# Mutations in an antibody Fv directed at a Hyphomicrobiales transposase family protein

The target is a transposase family protein from Hyphomicrobiales.

Target sequence, possibly a single domain: MDPLYDAVPGKPYYAISFRDVPETYILGGRCLICAHVGPVDRHRIERRWGAGEQLRYVGRHLRCLSCGNRVRNHFTIVGCYLNALIFPAAP

Starting Fv, numbered sequentially along each chain: VH: QVQLVQSGAEVKKPGSSVKVSCKASGYISTYAHISWVRQAPGQGLEWMGRIITLSDKINYAQKFQGRVTITADKSTSTAYMELSSLRSEDTAVYYCAREDFKYFFDEPDEYWGQGTTVTVSS VL: QSVLTQPPSASGTPGQRVTISCSGSSSNIGYDFVNWYQQLPGTAPKLLIYDDNFRARGVPDRFSGSKSGTSASLAISGLQSEDEADYYCAAWDISLGAEVFGGGIKLTVL

Structure prediction before any mutation:
């Protein structure tokens, strides 16, 4: 189950824009070939394409850090700031 | 910023092997794609293969499959390309190219070595 | 006999707009993104355009890339003498499992 559905209930993936994803969620990338999950710079992405742009269009520009796949990557949720505020500070 | 320094020029006999090194210095990412591209005199660019440092996945161009070996030593930030069974047609400048990443989407930081001239003659 | 096809040469005068073409197939340009490289005489290639139409860091906005079907184009507006170089298109070919280059095009600025 893609946790993006929890963050944006009632919208299919192809209809989700960056504006639809609450900023309390941490956006990441997921490779559909090797299942690698890794970070994205959401601020830079929104600055480049605008917050009204759809995740699926920008997702075409993702490249898997593990296998190099450039065609079958999606955005996903890798965390939430409420949960992140509970965790100890990173080293 | 990042510099790629390749090993020096080599003159080789047909049938022998050559191993070219490519050392990265400066601030480098652990997530890199390192490619090898050659260029024969007066000719265009020819891709030979690539290693992905995160997974150690390697792709070789079919033309070189069985003759080329690409490796990387992460502790020294050095990549190697070894080409065996050399022929006169392998005379070329051999380049390494490195793309560094931090995120699933990044503007590529792409770096090229200075090139290594390999001459194959009898 | 490169996998991607480019004309061998092109020319223009300073200030002119020139367009450099690159032709491929459904297994490369029609499948994956196109990169463009500039190679000045006696130097290593330099990434110019990535992902069809994004300029690499430090590349002037007079360079632009585009793609239609299995063909890609690099446009240079306001041509300058320092643009005289060889230009290569490149793309991943899923059928070959490899990066493929065009044969290169020598651009002369007259």
């Amino acid at each position: 189950m893609d946790p993006l559905y929890d963050a944006v209930p009632g919208k299919p993936y192809y209809a989700i824009s960056f504006r639809d994803v609450p900023e309390t969620y941490i956006l990441g990338g997921r490779c559909l070939i090797c299942a690698h999950v890794g970070p994205v710079d959401r601020h830079r992405i929104e600055r480049r394409w605008g917050a009204g742009e759809q995740l699926r269009y920008v997702g075409r520009h993702l490249r898997c850090l593990s296998c190099g796949n450039r065609v079958r990557n999606h955005f996903t949720i890798v965390g939430c700031y409420l949960n992140a505020l509970i965790f100890p500070a990173a080293p | 910023q990042v510099q790629l320094v390749q090993s020096g020029a080599e003159v080789k006999k047909p049938g022998s092997s050559v191993k070219v090194s490519c050392k990265a210095s400066g601030y480098i990412s652990t997530y890199a794609h390192i490619s090898w591209v050659r260029q024969a005199p007066g000719q265009g660019l020819e891709w030979m293969g690539r290693i992905i440092t995160l997974s150690d996945k390697i792709n070789y161009a079919q033309k070189f499959q069985g003759r080329v070996t690409i490796t990387a030593d992460k502790s020294t930030s050095t990549a190697y390309m070894e080409l065996s069974s050399l022929r006169s047609e392998d005379t070329a400048v051999y380049y390494c190219a490195r793309e560094d990443f931090k995120y699933f989407f990044d503007e590529p930081d792409e770096y090229w070595g200075q090139g290594t001239t390999v001459t194959v003659s009898s | 006999q490169s996998v991607l096809t480019q004309p061998p040469s092109a020319s223009g005068t300073p200030g002119q707009r020139v367009t450099i073409s690159c032709s491929g197939s459904s297994s490369n340009i029609g499948y994956d993104f196109v990169n463009w490289y500039q190679q000045l005489p006696g130097t290593a290639p330099k990434l110019l355009i990535y992902d069809d139409n994004f300029r690499a860091r430090g590349v002037p906005d007079r360079f632009s890339g585009s793609k239609s079907g299995t063909s890609a184009s690099l446009a240079i507006s306001g041509l300058q003498s320092e643009d005289e170089a060889d230009y290569y298109c490149a793309a991943w070919d899923i059928s070959l499992g490899a990066e493929v280059f065009g044969g290169g095009i020598k651009l002369t600025v007259l």

All structures and binding effects described here are inferred by computation rather than measured.

## Step 1: heavy-chain R50L/Y103P

Heavy-chain R50 grazes target C67, while heavy-chain Y103 lies against the target loop at P39, V40 and D41. Carrying R50L/Y103P, the binder is predicted to form a far weaker interaction than the starting design, which remains the running best. The variant cannot be placed reliably on the target. Proline may distort CDR-H3, but its effect cannot be separated from the loss of the arginine.

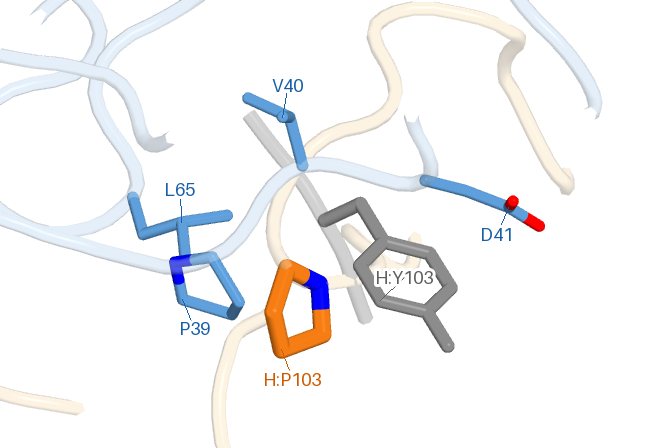
Heavy-chain Y103P, laid onto the earlier pose, with the old side chain gray, the new one orange and target P39, V40, D41 and L65 blue. Throughout, dashed lines are the polar contacts of just the one model drawn; the discussion ignores those that don't recur across predictions.

## Step 2: light-chain F54M

Light-chain F54, in CDR-L2, rests on the target's helical residues R48, W49 and H61. The predicted outcome of F54M is essentially no change in engagement, and the mutation is not kept. Methionine retains only R48, while light-chain D32 gains a salt bridge to target R70 and light-chain F33 reaches target W49. These adjustments may offset the missing ring.

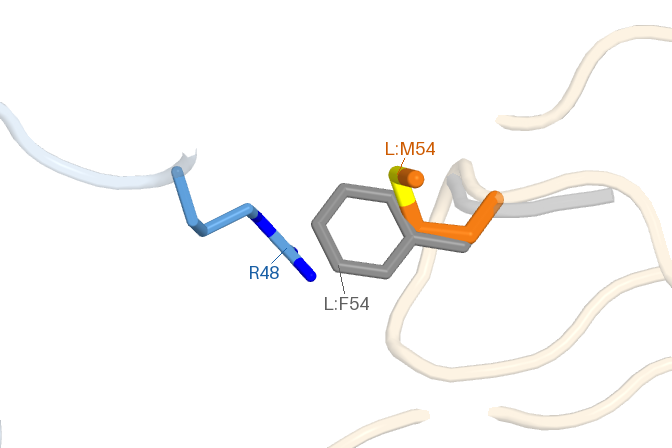
Light-chain F54M beside target R48, with the old binder laid onto the new pose.

## Step 3: heavy-chain F104R/light-chain F33M

Heavy-chain F104 sits among target G29, R30, H36, G38, L62 to L65 and N73, with backbone hydrogen bonds to P39 and R63. Light-chain F33 meets target R60, H61 and R70. Carrying F104R/F33M, the binder is expected to bind far worse, and both mutations are dropped. No dependable pose emerges. A charged side chain plausibly suits the phenylalanine's pocket poorly, although either mutation could contribute.

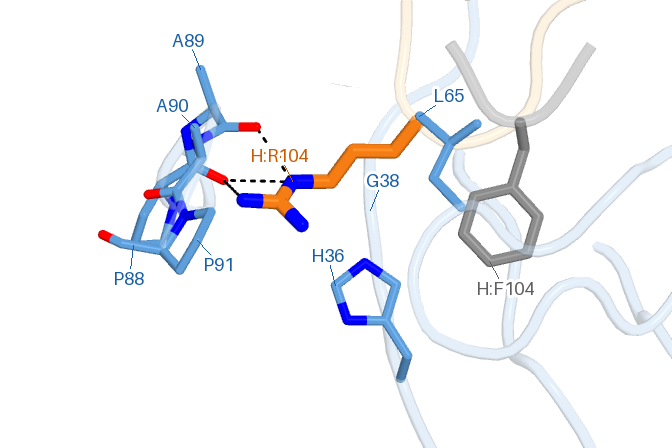
Heavy-chain F104R with target H36, G38, L65 and P88 to P91.

## Step 4: heavy-chain H33Y

Heavy-chain H33, in CDR-H1, leans on target R63. Predicted binding after H33Y remains comparable, so histidine stays. Tyrosine preserves that contact and adds a hydrogen bond to the backbone of target C64, which may only repay the cost of removing water from the hydroxyl.

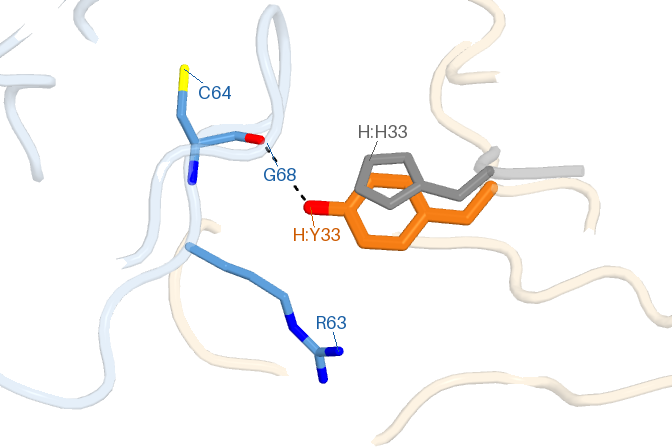
Heavy-chain H33Y with target R63, C64 and G68.

## Step 5: heavy-chain L54W/S55I

In CDR-H2, heavy-chain L54 covers target L65 and S66, and heavy-chain S55 hydrogen-bonds to the backbone of that S66. With L54W/S55I, the modelled association seems to deteriorate sharply, and the pair is discarded. The new contacts are uncertain because the model settles on no convincing pose. The larger side chains may crowd the target loop, and isoleucine cannot supply the serine's hydrogen bond.

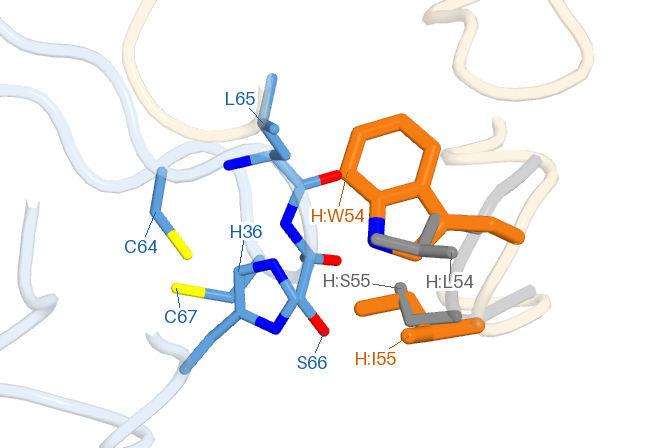
Heavy-chain L54W/S55I, laid onto the earlier pose, with target H36 and C64 to C67.

## Step 6: heavy-chain I52Y

Heavy-chain I52, also in CDR-H2, touches target S66 and C67. Carrying I52Y, the binder forms a computed interaction that roughly matches that of the running best, so isoleucine stays. Tyrosine shifts to target C67 and G68, while light-chain D51 loses its salt bridge to target R70. The ring seems to redistribute contacts without net benefit.

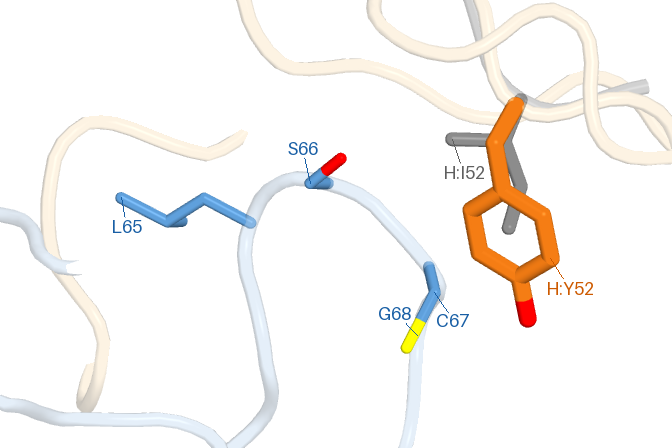
Heavy-chain I52Y with target L65 to G68.

## Step 7: heavy-chain F105W

Heavy-chain F105, in CDR-H3, lies against target I45, R48, W49 and H61, all in helices. The predicted outcome of F105W is a large improvement in engagement, and this variant becomes the running best. Tryptophan only brushes target R44, H61 and L62 in this model, and light-chain D32 gains a salt bridge to target R70. A larger ring might fill the space between the helices better, but these sparse contacts do not explain the size of the gain.

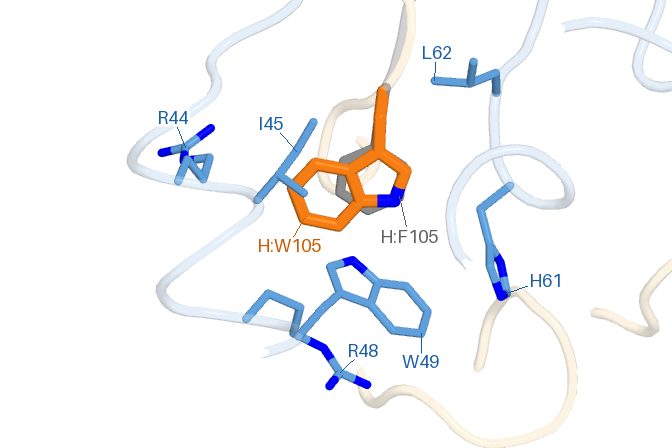
Heavy-chain F105W with target R44, I45, R48, W49, H61 and L62.

## Step 8: heavy-chain R50M/light-chain F33P

Heavy-chain R50 just reaches target C67, whereas light-chain F33 presses against target R60, H61 and R70. Carrying R50M/F33P, the binder is predicted to bind worse, and neither mutation is kept. Methionine makes no lasting contact, proline only skims target R60 and H61, and the salt bridge from light-chain D32 disappears. Lost aromatic packing in CDR-L1 is a plausible cause, though it is not isolated.

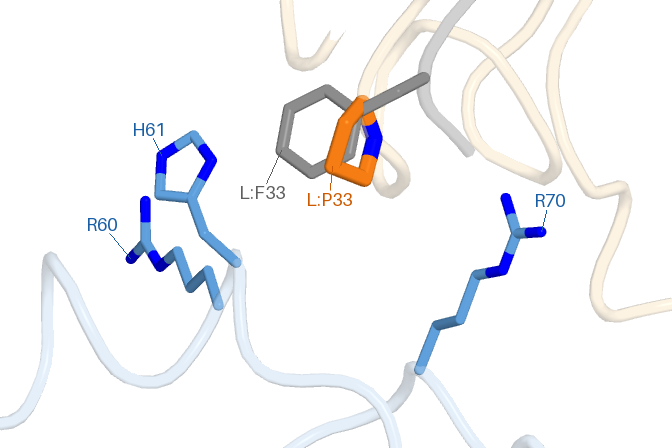
Light-chain F33P with target R60, H61 and R70.

## Step 9: heavy-chain L54T/Y103I

Heavy-chain L54 contacts target L65 and S66, and heavy-chain Y103 contacts target P39 to D41. Computed binding after L54T/Y103I deteriorates greatly, leaving the running best unchanged. Isoleucine keeps the tyrosine's partners, while threonine exchanges packing for a hydrogen bond to the backbone of target L65. The cost could come from reduced nonpolar contact in CDR-H2, a β-branched residue in CDR-H3, or both.

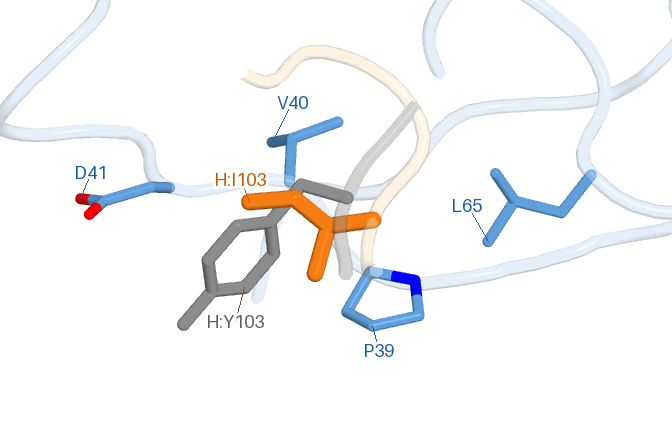
Heavy-chain Y103I with target P39, V40, D41 and L65.

## Step 10: heavy-chain F101Y/Y103N

Heavy-chain F101 rests on target R63 and L65, and heavy-chain Y103 on target P39 to D41. With F101Y/Y103N, the modelled association seems to improve, and both mutations join F105W in the running best. The new tyrosine keeps the ring's packing and adds a hydrogen bond to target R63, while asparagine holds target P39 and V40 but releases D41. Heavy-chain W105 also gains contact with target W49. The added bond may help, but neither mutation can be credited alone.

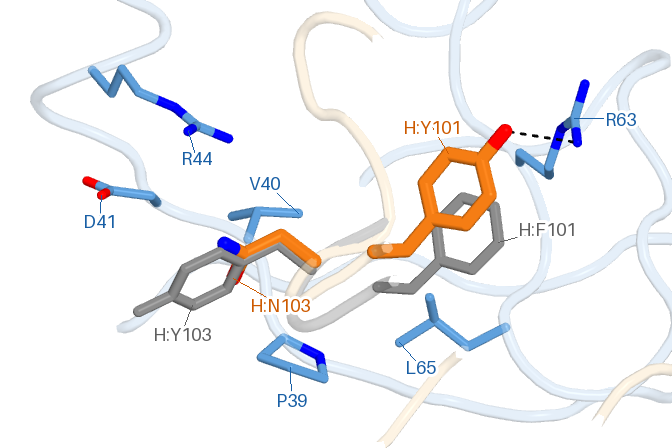
Heavy-chain F101Y/Y103N with target P39 to D41, R44, R63 and L65.

## Step 11: heavy-chain W105Y

Heavy-chain W105 now nestles among target R44, I45, R48, W49 and H61. Carrying W105Y, the binder is predicted to form a far weaker interaction than the running best, so tryptophan stays. Tyrosine touches target I45, V58 and H61 and hydrogen-bonds to W49, but leaves R44 and R48. Heavy-chain E99 also loses its salt bridge to target R63. Together with step 7, this suggests that the site prefers the broad indole to a single ring.

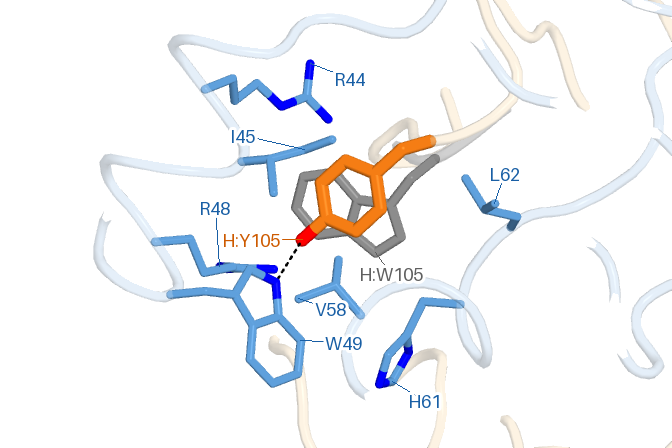
Heavy-chain W105Y with target R44, I45, R48, W49, V58 and H61.

## Step 12: heavy-chain H33F

In the running best, heavy-chain H33 both touches and hydrogen-bonds to target R63. The computed outcome of H33F is an improvement in engagement, and the mutation is carried forward. Phenylalanine gives up the bond but spans target R63 and G68, while light-chain D32 and F33 settle against target R70. Since tyrosine is neutral in step 4, a wholly nonpolar ring may fit best, although the two backgrounds differ.

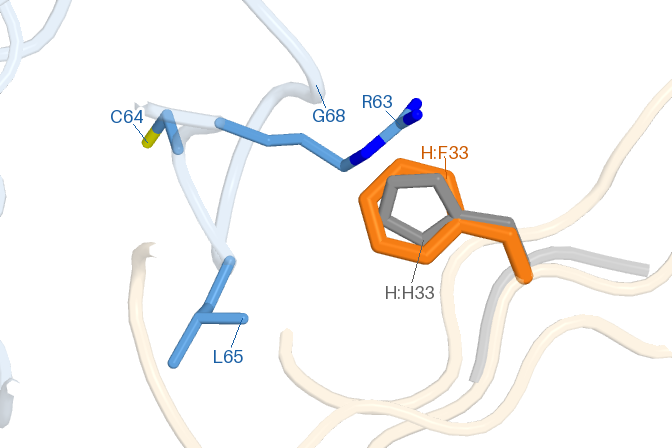
Heavy-chain H33F with target R63, C64, L65 and G68.

## Step 13: heavy-chain Y31K/F104W

Heavy-chain Y31 touches target L65, and heavy-chain F104 fills the pocket between the target's strands and its L62 to L65 loop. Carrying Y31K/F104W, the binder is expected to bind worse, and the pair is set aside. Lysine finds no stable partner. Tryptophan reaches additional target residues, including C31, V37 and V40, but loses G38 and the backbone hydrogen bond to P39. Its bulk may displace the main chain, though the lysine could also contribute.

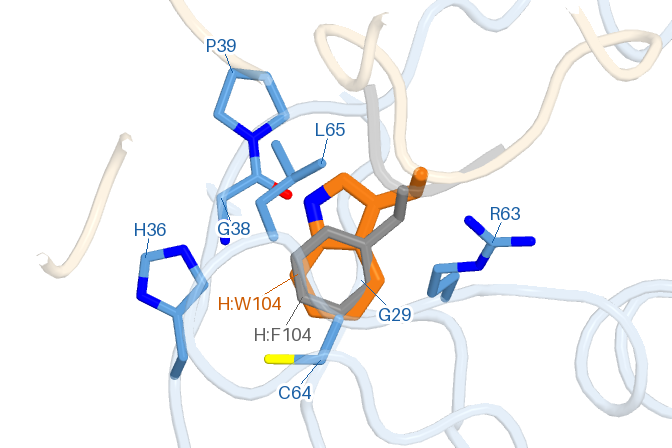
Heavy-chain F104W with target G29, H36, G38, P39 and R63 to L65.

## Step 14: heavy-chain S55A

Heavy-chain S55 touches target S66 and hydrogen-bonds to its backbone. Predicted binding after S55A remains comparable, and serine is retained. Alanine keeps the contact without the bond, while heavy-chain Y101 moves its hydrogen bond from target R63 to the backbone of L65. Small size may matter more here than the hydroxyl.

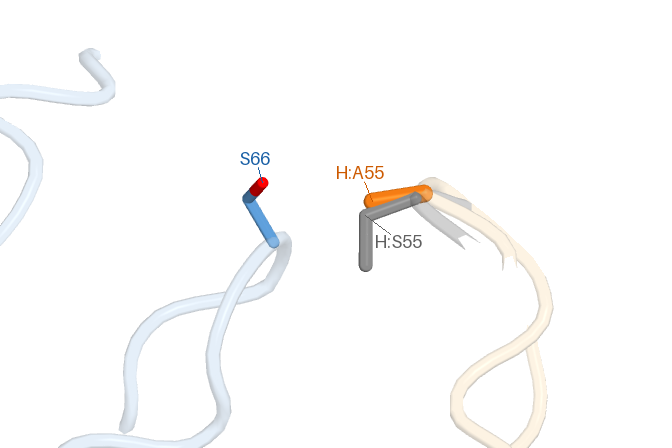
Heavy-chain S55A with target S66.

## Step 15: heavy-chain Y31M

Heavy-chain Y31, in CDR-H1, contacts only target L65. With Y31M, the modelled association seems to hold, and the running best is unchanged. Methionine makes no persistent contact, and heavy-chain Y101 again turns to the backbone of target L65. The original contact therefore appears dispensable.

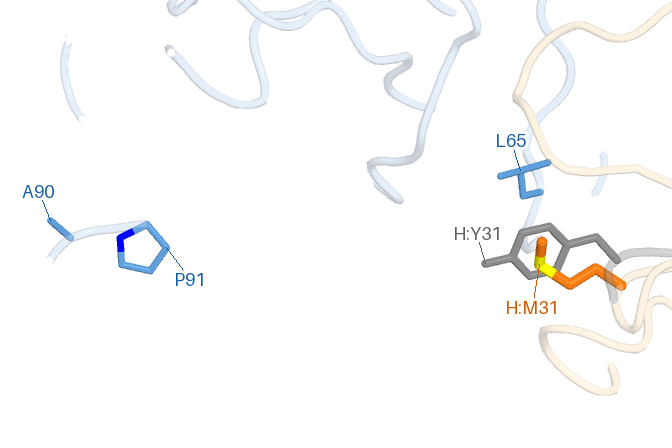
Heavy-chain Y31M with target L65, A90 and P91.

## Step 16: heavy-chain N103D/F104N

Heavy-chain N103 lies on target P39 and V40, and heavy-chain F104 occupies its pocket, with backbone bonds to target P39 and R63. Carrying N103D/F104N, the binder forms a far weaker computed interaction, and both mutations are rejected. The new residues merely graze target P39 and L65, and heavy-chain W105 leaves target I45, R48 and W49. Removing the ring probably unseats CDR-H3, although the added negative charge may share responsibility.

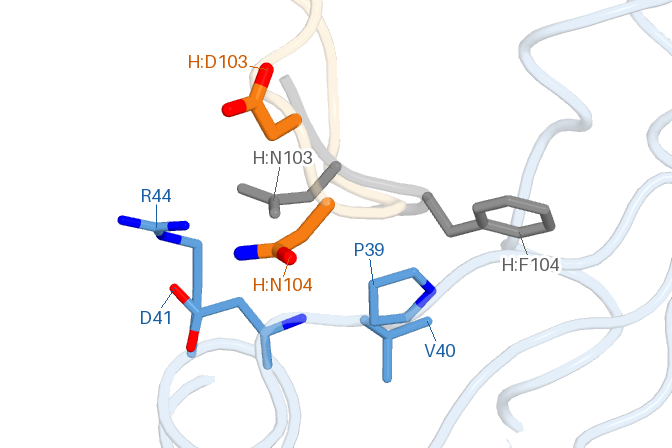
Heavy-chain N103D/F104N with target P39 to D41 and R44, the old binder laid onto the new pose.

## Step 17: heavy-chain Y31W/L54W

Heavy-chain Y31 and L54 both meet target L65, and the leucine also meets target S66. The predicted outcome of Y31W/L54W is a loss of engagement, so neither is adopted. Heavy-chain W31 has no consistent partner, and W54 makes only glancing contact with target H36, L65 and S66. As in step 5, excess bulk in CDR-H2 is a possible cause, but L54W is not tested alone.

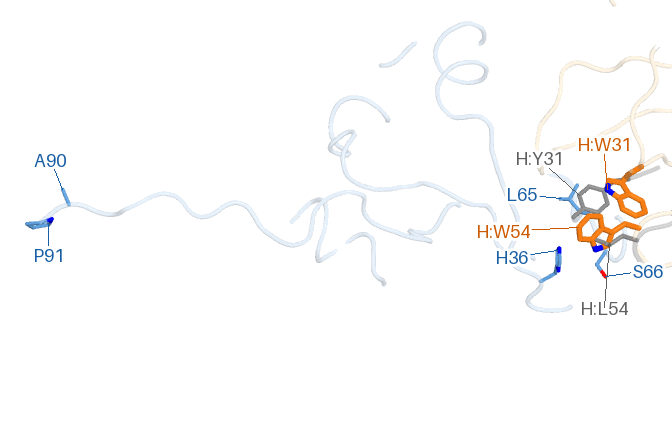
Heavy-chain Y31W/L54W with target H36, L65, S66, A90 and P91.

## Step 18: heavy-chain I52F

Heavy-chain I52 sits against target S66 and C67. Carrying I52F, the binder is predicted to bind worse, and isoleucine remains. Phenylalanine adds target G68, but heavy-chain F33 loses that same residue and light-chain D32 loses target R70. The two rings may compete for space, which would fit the tolerance of I52Y while heavy-chain position 33 is histidine.

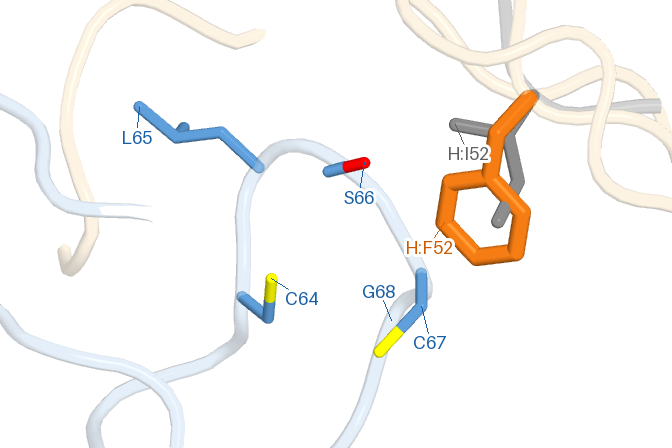
Heavy-chain I52F with target C64 to G68.

## Heavy-chain H33F/F101Y/Y103N/F105W

The best design overall carries heavy-chain H33F/F101Y/Y103N/F105W with an unchanged light chain. Its interface is modelled with confidence, and it is predicted to bind far better than the starting Fv.

Final sequence: VH: QVQLVQSGAEVKKPGSSVKVSCKASGYISTYAFISWVRQAPGQGLEWMGRIITLSDKINYAQKFQGRVTITADKSTSTAYMELSSLRSEDTAVYYCAREDYKNFWDEPDEYWGQGTTVTVSS VL: QSVLTQPPSASGTPGQRVTISCSGSSSNIGYDFVNWYQQLPGTAPKLLIYDDNFRARGVPDRFSGSKSGTSASLAISGLQSEDEADYYCAAWDISLGAEVFGGGIKLTVL

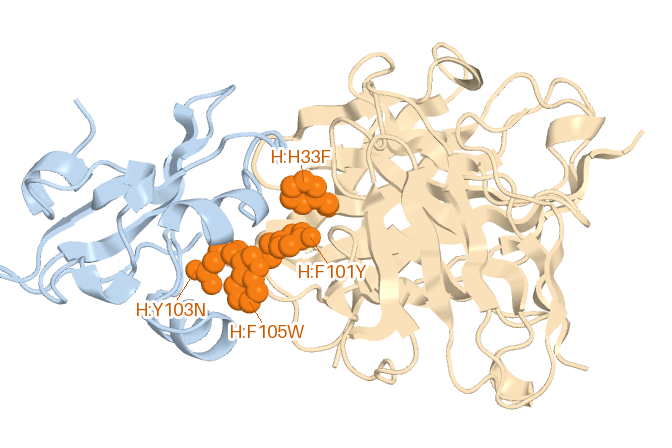
The final complex, with the target pale blue, the binder pale orange and the side chains that differ from the start as orange spheres.

The predictions favor an interface built around aromatic residues in CDR-H3. Heavy-chain F104 fills the pocket beside the target's L62 to L65 loop while its backbone bonds to target P39 and R63. Heavy-chain position 105 favors tryptophan against the target's helices, the clearest preference shown by single mutations. Around target R63, the models favor heavy-chain F33 and the Y101/N103 pair, with the E99 salt bridge intact. Along target L65 to C67, they favor aliphatic heavy-chain I52 and L54, with serine or alanine at 55. Light-chain F33 supplies a ring against target R60, H61 and R70, whereas heavy-chain position 31 and light-chain position 54 tolerate methionine.

In the heavy chain, the predictions disfavor a smaller ring at 105 and phenylalanine at 52 alongside F33. They also argue against replacing heavy-chain R50, L54 or F104 or light-chain F33, and against proline, isoleucine or aspartate at heavy-chain 103, although these cautions rest on paired mutations whose separate effects remain unknown.